Supplementary Note: Sequential Variants of a Nanobody Against a DinB Family Protein

The target is a DinB family protein from an unclassified member of the Chloroflexota.

Target sequence: MVARAGHRLRGAPTAGATMTKAGSTEADDLEQLLRGLQEAHESLVEALKGADQERFAEQDGGDSGKAIIERTSDDVNFYYGRLAARAISLPQPPCVQRADFSSLREAVAALQVAHRRFTNLLHDLTPKDLARQAADPELGSYTMRQILEMATSHYALRAQQLAEVQRGTAPAGS
Starting nanobody sequence: QVQLVESGGGLVQAEGSLRLSCLVSGDTLKYNDVGWYRQAPGKQREFVARIFMTGATGYADSVRGRFTISKDNSKKTLYLQMGSLQPEDTAVYYCRLDPKRDYWGQGTQVTVSS

In silico complex, binder last:
């Protein structure tokens, strides 16, 4: 059995074992990266579900909530997913339509689909795969670890950006 | 609209150093990926370095270890610190915003003499 399915986004490490120096540290790193990725995605989805649908497409000197989530969905589909597949020598994901959402509900659903497509690539990921690299002529070279960290940070920053836009459309005295 | 203005180019001797700057309008640096590209005479434009809005960085193999990309969101400025410069680094250097928007600056000339 070459690849483990133990990297499915589940709770604590399955071994339940006392940490050892090298092997346990690598397994813990992968588990933490995947958990962090899932948590960051879920936080963005919850922030999006709380957004004002009537003002979702409104621009106020910057990107609208719609544009922010469209960009996020596209980056997951066409950037992180493709880099990740390349790093572990999987077939490139098929081209999908660029995001153009008509409603908040559609945006939430599309983001969840994009995330699921991305995490499906990671299903059999092993700790050793974290060091494998993808190279892109325009984007440079990144390890799988870096790709996961970048995707996690991307979700977090998009949630922050969305929150700022939502406050800007209904400014408070705070 | 988005504006990108490069500066800091010039003539420098081999093994020298130079720092390029790119002033970026608005909140564009905070929430976008940005990078440096270069085009030598008679050649295609090529990737040099990128900094993601997350702070992660990537480099072309030809400049790794010699160049450092950075940004300062409060000053709205992207930087490229170039060290150990060689004649083959001679090019017009461009800053570029997020490939999906495909905005480019006007470029700044860097000439490395031997």
């Amino acid at each position: 059995m070459v690849a483990r399915a133990g990297h499915r986004l589940r709770g604590a490490p399955t071994a339940g074992a006392t940490m050892t120096k090298a092997g346990s540290t690598e397994a813990d790193d992968l588990e933490q990266l995947l958990r962090g990725l899932q948590e960051a995605h879920e936080s963005l989805v919850e922030a999006l579900k709380g957004a004002d649908q009537e003002r979702f497409a409104e621009q106020d000197g910057g990107d609208s909530g719609k544009a922010i989530i469209e960009r996020t969905s596209d980056d997951v589909n066409f950037y992180y997913g493709r880099l990740a597949a390349r790093a572990i020598s999987l077939p490139q994901p098929p081209c999908v339509q660029r995001a153009d959402f008509s409603s908040l509900r559609e945006a939430v659903a599309a983001l969840q689909v994009a995330h699921r497509r991305f995490t499906n690539l990671l299903h059999d990921l092993t700790p050793k795969d974290l060091a494998r690299q993808a190279a892109d002529p325009e984007l440079g070279s990144y390890t799988m670890r870096q790709i996961l960290e970048m995707a996690t940070s991307h979700y977090a920053l998009r949630a922050q950006q969305l929150a700022e836009v939502q406050r800007g459309t209904a400014p408070a005295g705070s | 609209q988005v504006q990108l203005v490069e500066s800091g180019g010039g003539l420098v001797q081999a093994e020298g150093s130079l720092r390029l700057s790119c002033l970026v309008s608005g909140d564009t640096l905070k929430y976008n990926d940005v990078g440096w590209y270069r085009q030598a005479p008679g050649k295609q434009r090529e990737f040099v370095a990128r900094i993601f809005m997350t702070g992660a960085t990537g480099y072309a193999d030809s400049v790794r270890g010699r160049f450092t990309i950075s940004k300062d969101n409060s000053k709205k400025t992207l930087y490229l610190q170039m060290g150990s410069l060689q004649p083959e680094d001679t090019a017009v250097y461009y800053c570029r915003l997020d490939p999906k928007r495909d905005y480019w600056g006007q470029g700044t000339q860097v000439t490395v003499s031997s």

All structures here are computed, and each effect on binding is likewise a computational call, read from how a structure prediction model scored the interface; nothing was measured. Residues are numbered sequentially along each chain, not by an antibody scheme.

(1) After Arg50Tyr, the binder is predicted to bind tighter than the starting design, and the variant becomes the reference. Residue 50 lies in CDR2. The Arg50 side chain hydrogen-bonds to the backbone of target Glu138 and rests against target Leu139; Tyr50 keeps only the Leu139 contact. Nearby, binder Phe47 gains target Pro137 and Phe52 gains target Leu139. These added nonpolar contacts may outweigh the lost hydrogen bond.

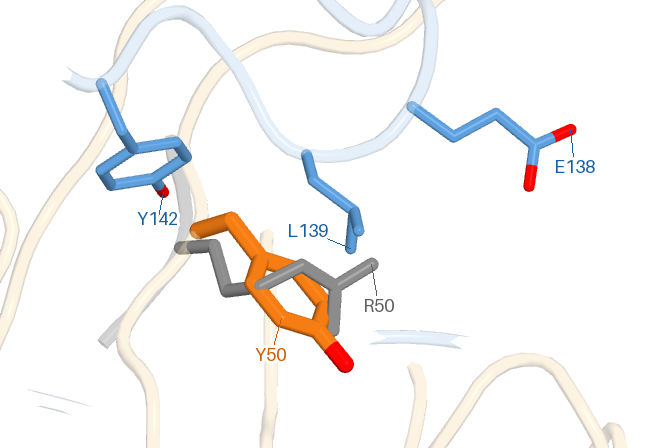
Close-up of Arg50Tyr, with the old side chain in gray, the new one in orange and target residues Glu138, Leu139 and Tyr142 in blue. Throughout, dashed lines are the polar contacts of just the one model drawn; some don't hold up in repeat predictions, and the text doesn't count them.

(2) Scored against the reference, the Tyr31Val variant draws a predicted verdict of strongly detrimental, and the reference stands. In CDR1, Tyr31 hydrogen-bonds to target Arg158 through its backbone and to target Glu164 through its side chain, and lies against target Gln161 and Glu164. The model does not place the valine variant reliably, so its contacts cannot be read. Valine is smaller and has no polar group to replace the hydroxyl, which may be part of the cost.

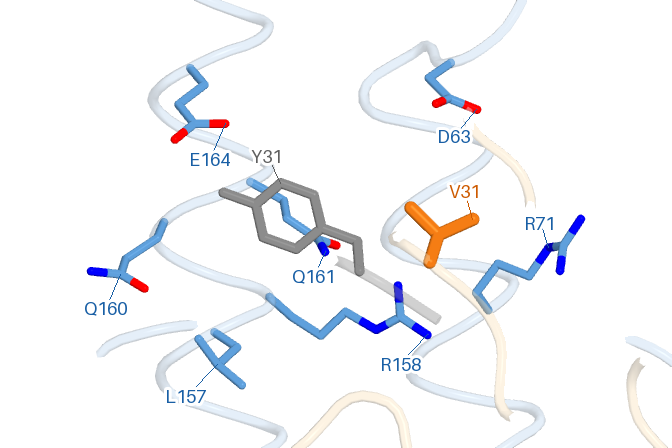
Close-up of Tyr31Val with target residues Asp63, Arg71, Leu157, Arg158, Gln160, Gln161 and Glu164.

(3) By the model's reckoning, the Asp98Tyr variant is a weaker binder than the running best, and it is not carried forward. In CDR3, Asp98 forms a salt bridge with target Arg71 and a hydrogen bond with target Tyr79. Tyr98 instead lies against target Tyr79 and Leu139. The new aromatic contacts probably do not repay the loss of a negative charge facing Arg71.

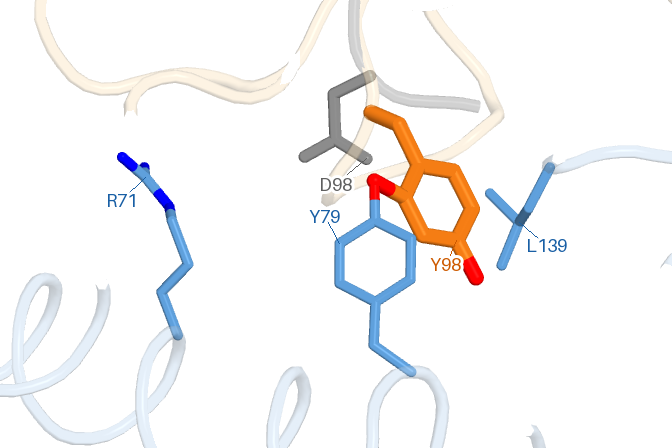
Close-up of Asp98Tyr with target residues Arg71, Tyr79 and Leu139.

(4) It is Tyr50Asn/Thr54Leu whose consequences for binding are reported here: binding is predicted to worsen greatly, and the reference is unchanged. Both positions are in CDR2. Tyr50 touches target Leu139, while Thr54 sits among target Met150, Ser153, His154 and Leu157. The variant has no dependable modelled position, so neither new side chain can be assigned contacts. Small, polar asparagine may suit Leu139 poorly, but the two mutations cannot be separated.

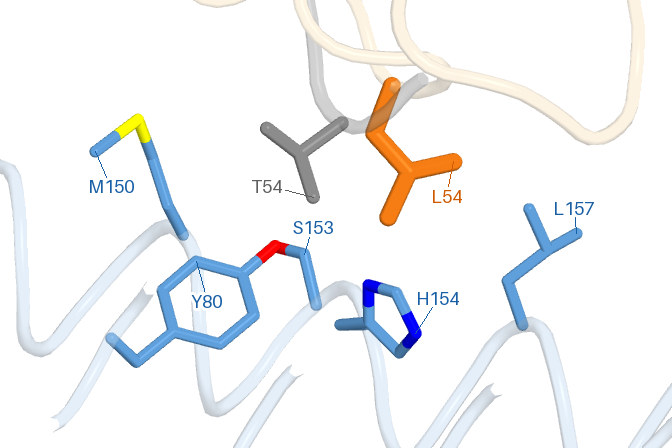
Close-up of Thr54Leu with target residues Tyr80, Met150, Ser153, His154 and Leu157.

(5) The interaction between the target and the Tyr50Lys/Tyr59Pro variant is predicted to suffer, and the reference is kept. Both residues belong to CDR2. Tyr50 rests on target Leu139, whereas Lys50 makes only slight contact there. Tyr59 has little to lose, touching target Gly140 lightly, and Pro59 has no lasting contact. Binder Asp98 also loses its hydrogen bond to target Tyr79. The weaker Leu139 contact is a plausible contributor, though the pair was tested only together.

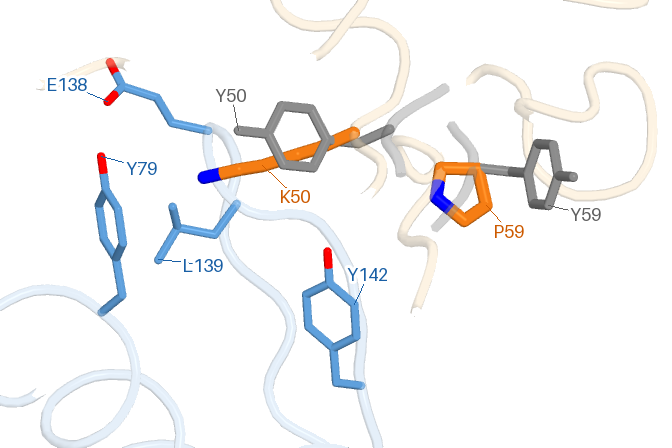
Close-up of Tyr50Lys and Tyr59Pro with target residues Tyr79, Glu138, Leu139 and Tyr142.

(6) Annotation for the binder: Tyr31Asn is predicted to make it bind the target much worse, so Tyr31 remains in the reference. In CDR1, Asn31 keeps the backbone hydrogen bond to target Arg158 and hydrogen-bonds to target Gln161, but the contacts with target Glu164 disappear. Binder Met53 also loses target His154, and Asp98 loses its salt bridge with target Arg71. The shorter side chain probably cannot replace what tyrosine offers at Glu164.

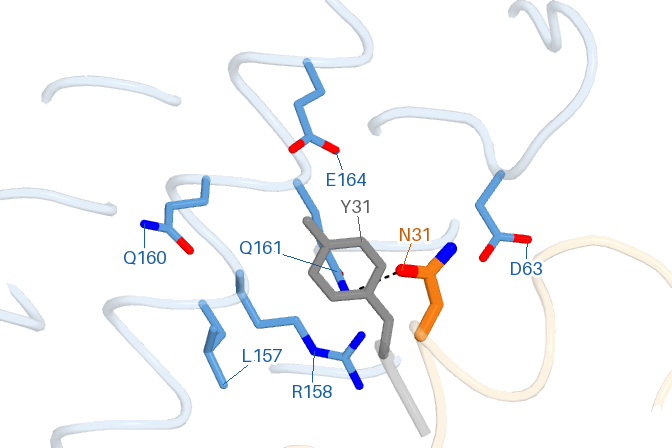
Close-up of Tyr31Asn with target residues Asp63, Leu157, Arg158, Gln160, Gln161 and Glu164.

(7) After Phe52Val, the binder is predicted to bind more loosely, and the reference does not change. This CDR2 phenylalanine meets target Tyr80, Leu139, Tyr142 and Met150; Val52 reaches only Met150. Binder Thr54 also loses target Met150 and His154, and the backbone hydrogen bond from binder Gly58 to target Tyr142 is gone. Valine is probably too small to cover this largely nonpolar and aromatic surface.

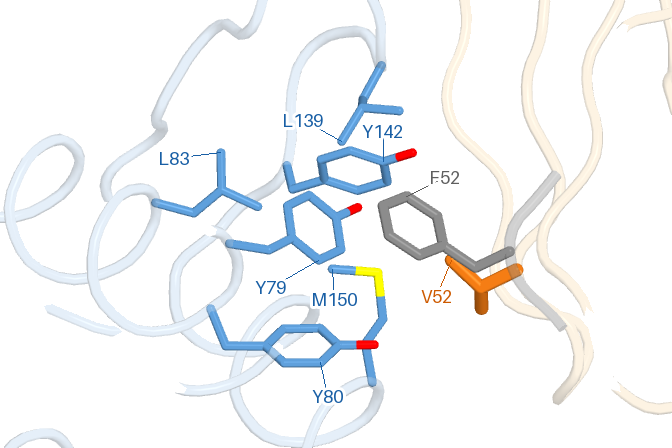
Close-up of Phe52Val with target residues Tyr79, Tyr80, Leu83, Leu139, Tyr142 and Met150.

(8) Scored against the reference, the Tyr31Arg variant draws a predicted verdict of strongly detrimental, and the reference stands. The CDR1 tyrosine contacts target Arg158, Gln161 and Glu164, as before. With arginine, the model finds no pose it can trust, so the replacement's contacts are unknown. Although a positive charge could in principle suit Glu164, it would also sit near the positively charged Arg158, which may count against it.

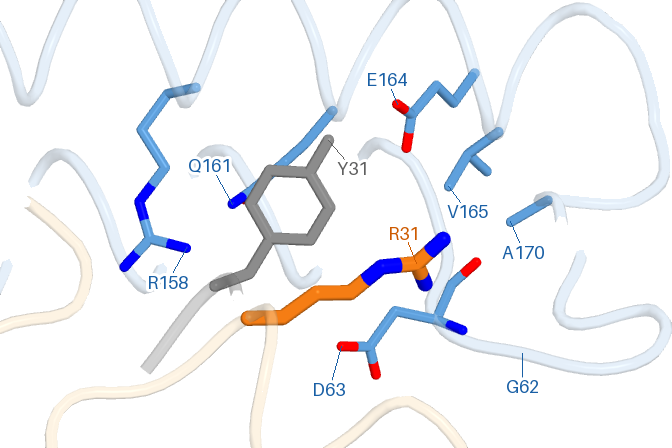
Close-up of Tyr31Arg with target residues Gly62, Asp63, Arg158, Gln161, Glu164, Val165 and Ala170.

(9) By the model's reckoning, the Phe52Trp variant is a far stronger binder than the running best, and it becomes the reference. In CDR2, Trp52 keeps the phenylalanine's contacts with target Tyr80, Leu139, Tyr142 and Met150, adds Tyr79 and Leu83, and hydrogen-bonds to Tyr142. Binder Thr54 loses target Leu157, and Asp98 loses its hydrogen bond to target Tyr79. The larger aromatic side chain, with its polar NH group, likely more than makes up for those losses.

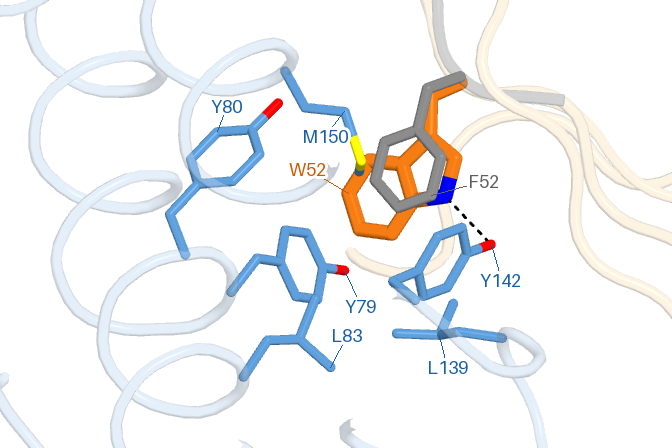
Close-up of Phe52Trp with target residues Tyr79, Tyr80, Leu83, Leu139, Tyr142 and Met150.

(10) It is Lys30Arg/Ala56Phe whose consequences for binding are reported here: binding is predicted to improve, and both mutations enter the reference. In CDR1, Lys30 has a salt bridge with target Glu164, while Arg30 shows no stable contact in this model. In CDR2, Ala56 touches target Met150; Phe56 covers Gln146, Glu149 and Met150. Binder Thr54 exchanges target Met150 for Leu157. The broader contact of Phe56 is the likelier source of the gain, but the mutations were not tested apart.

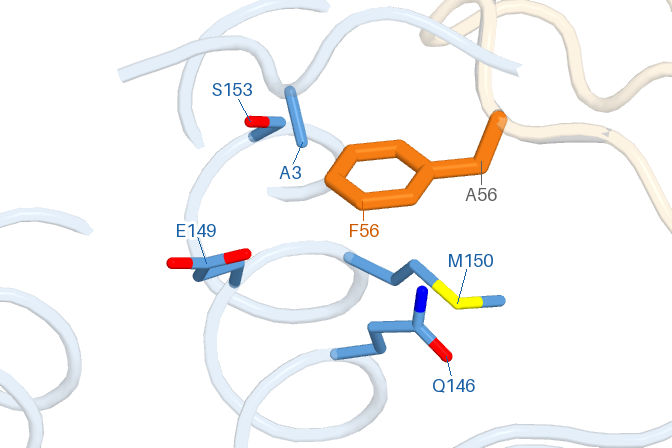
Close-up of Ala56Phe, the old binder laid onto the new pose, with target residues Ala3, Gln146, Glu149, Met150 and Ser153.

(11) The interaction between the target and the Tyr50Arg/Pro99Ser variant is predicted to benefit, and both mutations are carried forward. Position 50 in CDR2 thus returns to its starting residue, and Arg50, like Tyr50, rests on target Leu139. In CDR3, Pro99 lightly touches target Tyr79 and Ser99 lightly touches target Arg71. Binder Asp98 trades its salt bridge with target Arg71 for a backbone hydrogen bond to it, and regains the hydrogen bond to target Tyr79. Binder Lys100 loses target Asp75 but meets Ala67. These mixed changes do not explain the gain or show which mutation matters.

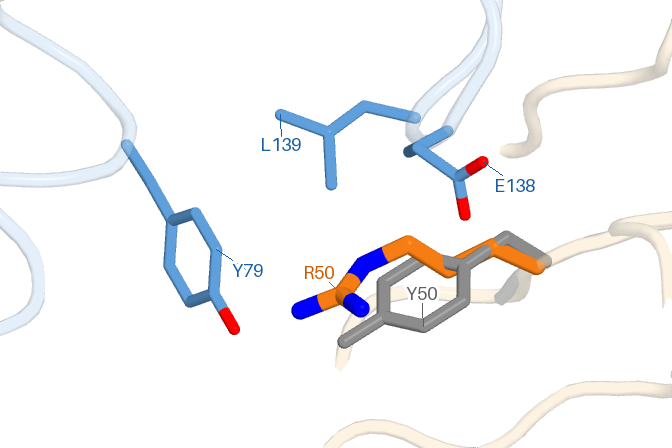
Close-up of Tyr50Arg with target residues Tyr79, Glu138 and Leu139.

(12) Annotation for the binder: Arg30Tyr is predicted to make it bind the target no differently, and Arg30 stays in the reference. In the current reference model, this CDR1 arginine does form a salt bridge with target Glu164. Tyr30 gives that up and lies against target Leu157, while binder Thr54 loses its own Leu157 contact. A nonpolar contact may roughly offset the lost charge pairing.

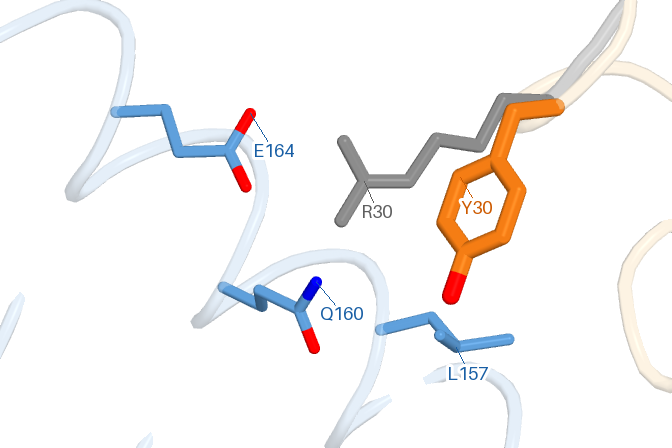
Close-up of Arg30Tyr with target residues Leu157, Gln160 and Glu164.

(13) After Thr57Leu, the binder is predicted to bind as before, and the reference is retained. Residue 57, in CDR2, only grazes target Tyr142 with either side chain. Elsewhere, binder Asp98 gains a salt bridge with target Arg71 and Lys100 gains target Glu70, while Thr54 loses target Leu157 and Phe56 loses Glu149. With so little contact at position 57, a small effect is unsurprising.

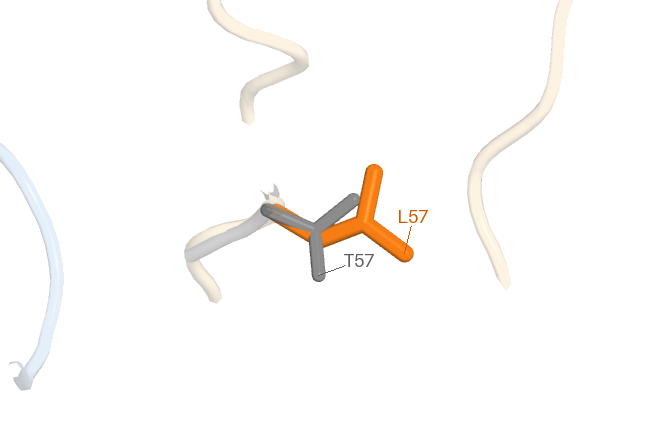
Close-up of Thr57Leu, with no target residue close enough to be drawn.

(14) Scored against the reference, the Tyr31Gln/Arg50Lys variant draws a predicted verdict of detrimental, and neither mutation is kept. In CDR1, Tyr31 hydrogen-bonds to target Arg158, Gln160 and Glu164; Gln31 has only faint contacts with Asp63, Arg158 and Gln161. In CDR2, the firm contact of Arg50 with target Leu139 becomes a light one with Lys50. Losing the tyrosine's contacts probably hurts, but the share owed to each mutation is unknown.

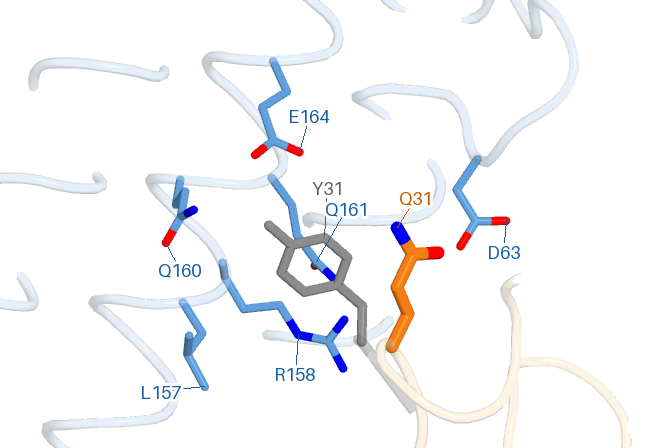
Close-up of Tyr31Gln with target residues Asp63, Leu157, Arg158, Gln160, Gln161 and Glu164.

(15) By the model's reckoning, the Tyr31Asp/Tyr59Ser variant is about as good a binder as the running best, which remains in place. In CDR1, Asp31 retains the backbone hydrogen bond to target Arg158 and the contact with Gln161, but loses Gln160 and Glu164. In CDR2, residue 59 makes only light contact before and after. Binder Asp98 gains a salt bridge with target Arg71, which may compensate in part, although binder Arg50 now sits near that same positive charge.

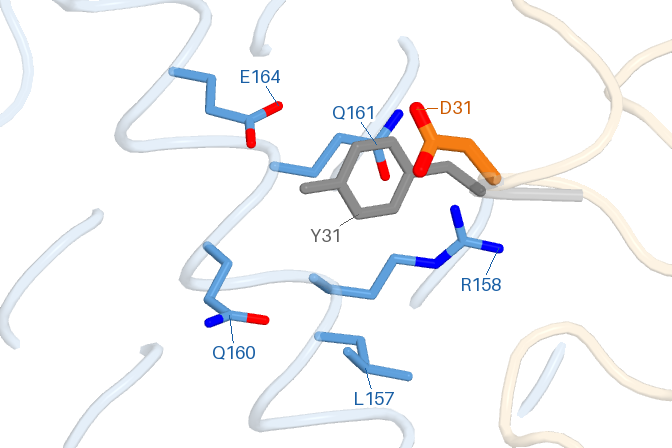
Close-up of Tyr31Asp with target residues Leu157, Arg158, Gln160, Gln161 and Glu164.

(16) It is Thr54Asp whose consequences for binding are reported here: binding is predicted to worsen greatly, and the reference keeps Thr54. This CDR2 threonine sits against target Ser153, His154 and Leu157. The aspartate variant lacks a reliable modelled pose, so its contacts cannot be described. A negative charge beside nonpolar Leu157 is a plausible problem.

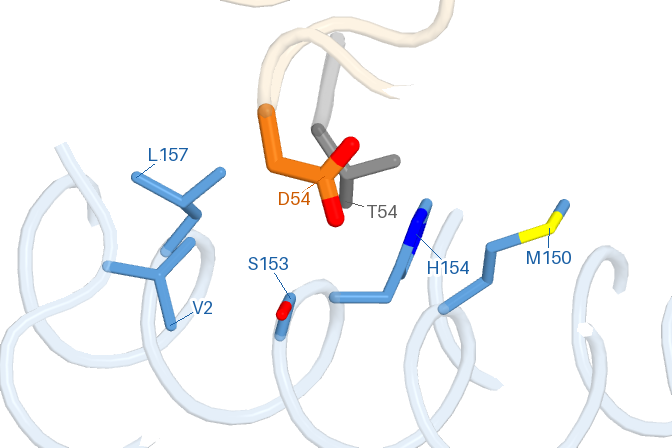
Close-up of Thr54Asp with target residues Val2, Met150, Ser153, His154 and Leu157.

The overall best is the variant from paragraph 11, predicted to bind far better than the starting design. It differs from the start by Lys30Arg, Phe52Trp, Ala56Phe and Pro99Ser, with Arg50 restored.

Final nanobody sequence: QVQLVESGGGLVQAEGSLRLSCLVSGDTLRYNDVGWYRQAPGKQREFVARIWMTGFTGYADSVRGRFTISKDNSKKTLYLQMGSLQPEDTAVYYCRLDSKRDYWGQGTQVTVSS

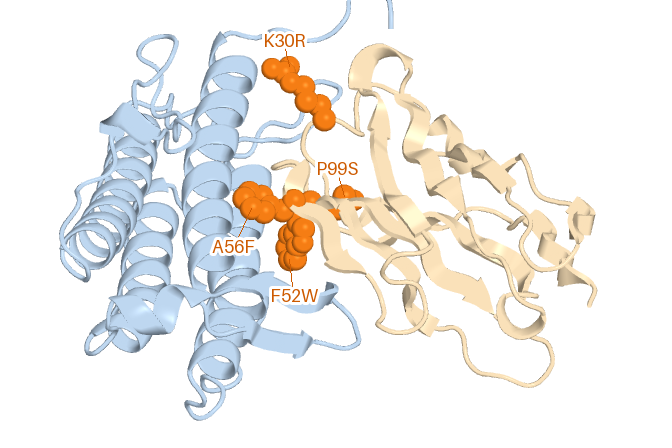
The whole final complex, with the target in pale blue, the binder in pale orange and the side chains that differ from the start as orange spheres.

What this target wants from a binder, as far as the predictions show, is above all a large aromatic side chain at position 52. There, tryptophan is favored over phenylalanine and phenylalanine over valine, against a target surface formed by Tyr79, Tyr80, Leu139, Tyr142 and Met150. Phenylalanine at position 56 appears to extend this contact over Gln146 and Glu149, though it was tested only with Lys30Arg.

Position 31 favors tyrosine, which combines an aromatic ring with a hydroxyl near target Gln160, Gln161 and Glu164. Valine, asparagine and arginine are each predicted to be much worse; aspartate is tolerated, but only as tested with Tyr59Ser. Position 54 favors the small, polar threonine: aspartate is best avoided, and leucine is predicted to do badly alongside Tyr50Asn. At position 98, aspartate is favored over tyrosine, consistent with its polar contacts to target Arg71 and Tyr79.

Position 50 needs a side chain that holds target Leu139. Arginine and tyrosine both serve in the models, while variants with lysine or asparagine are predicted to fare worse, always alongside a second mutation. Positions 30 and 57 look permissive in the changes tried, and the value of Ser99 remains unresolved.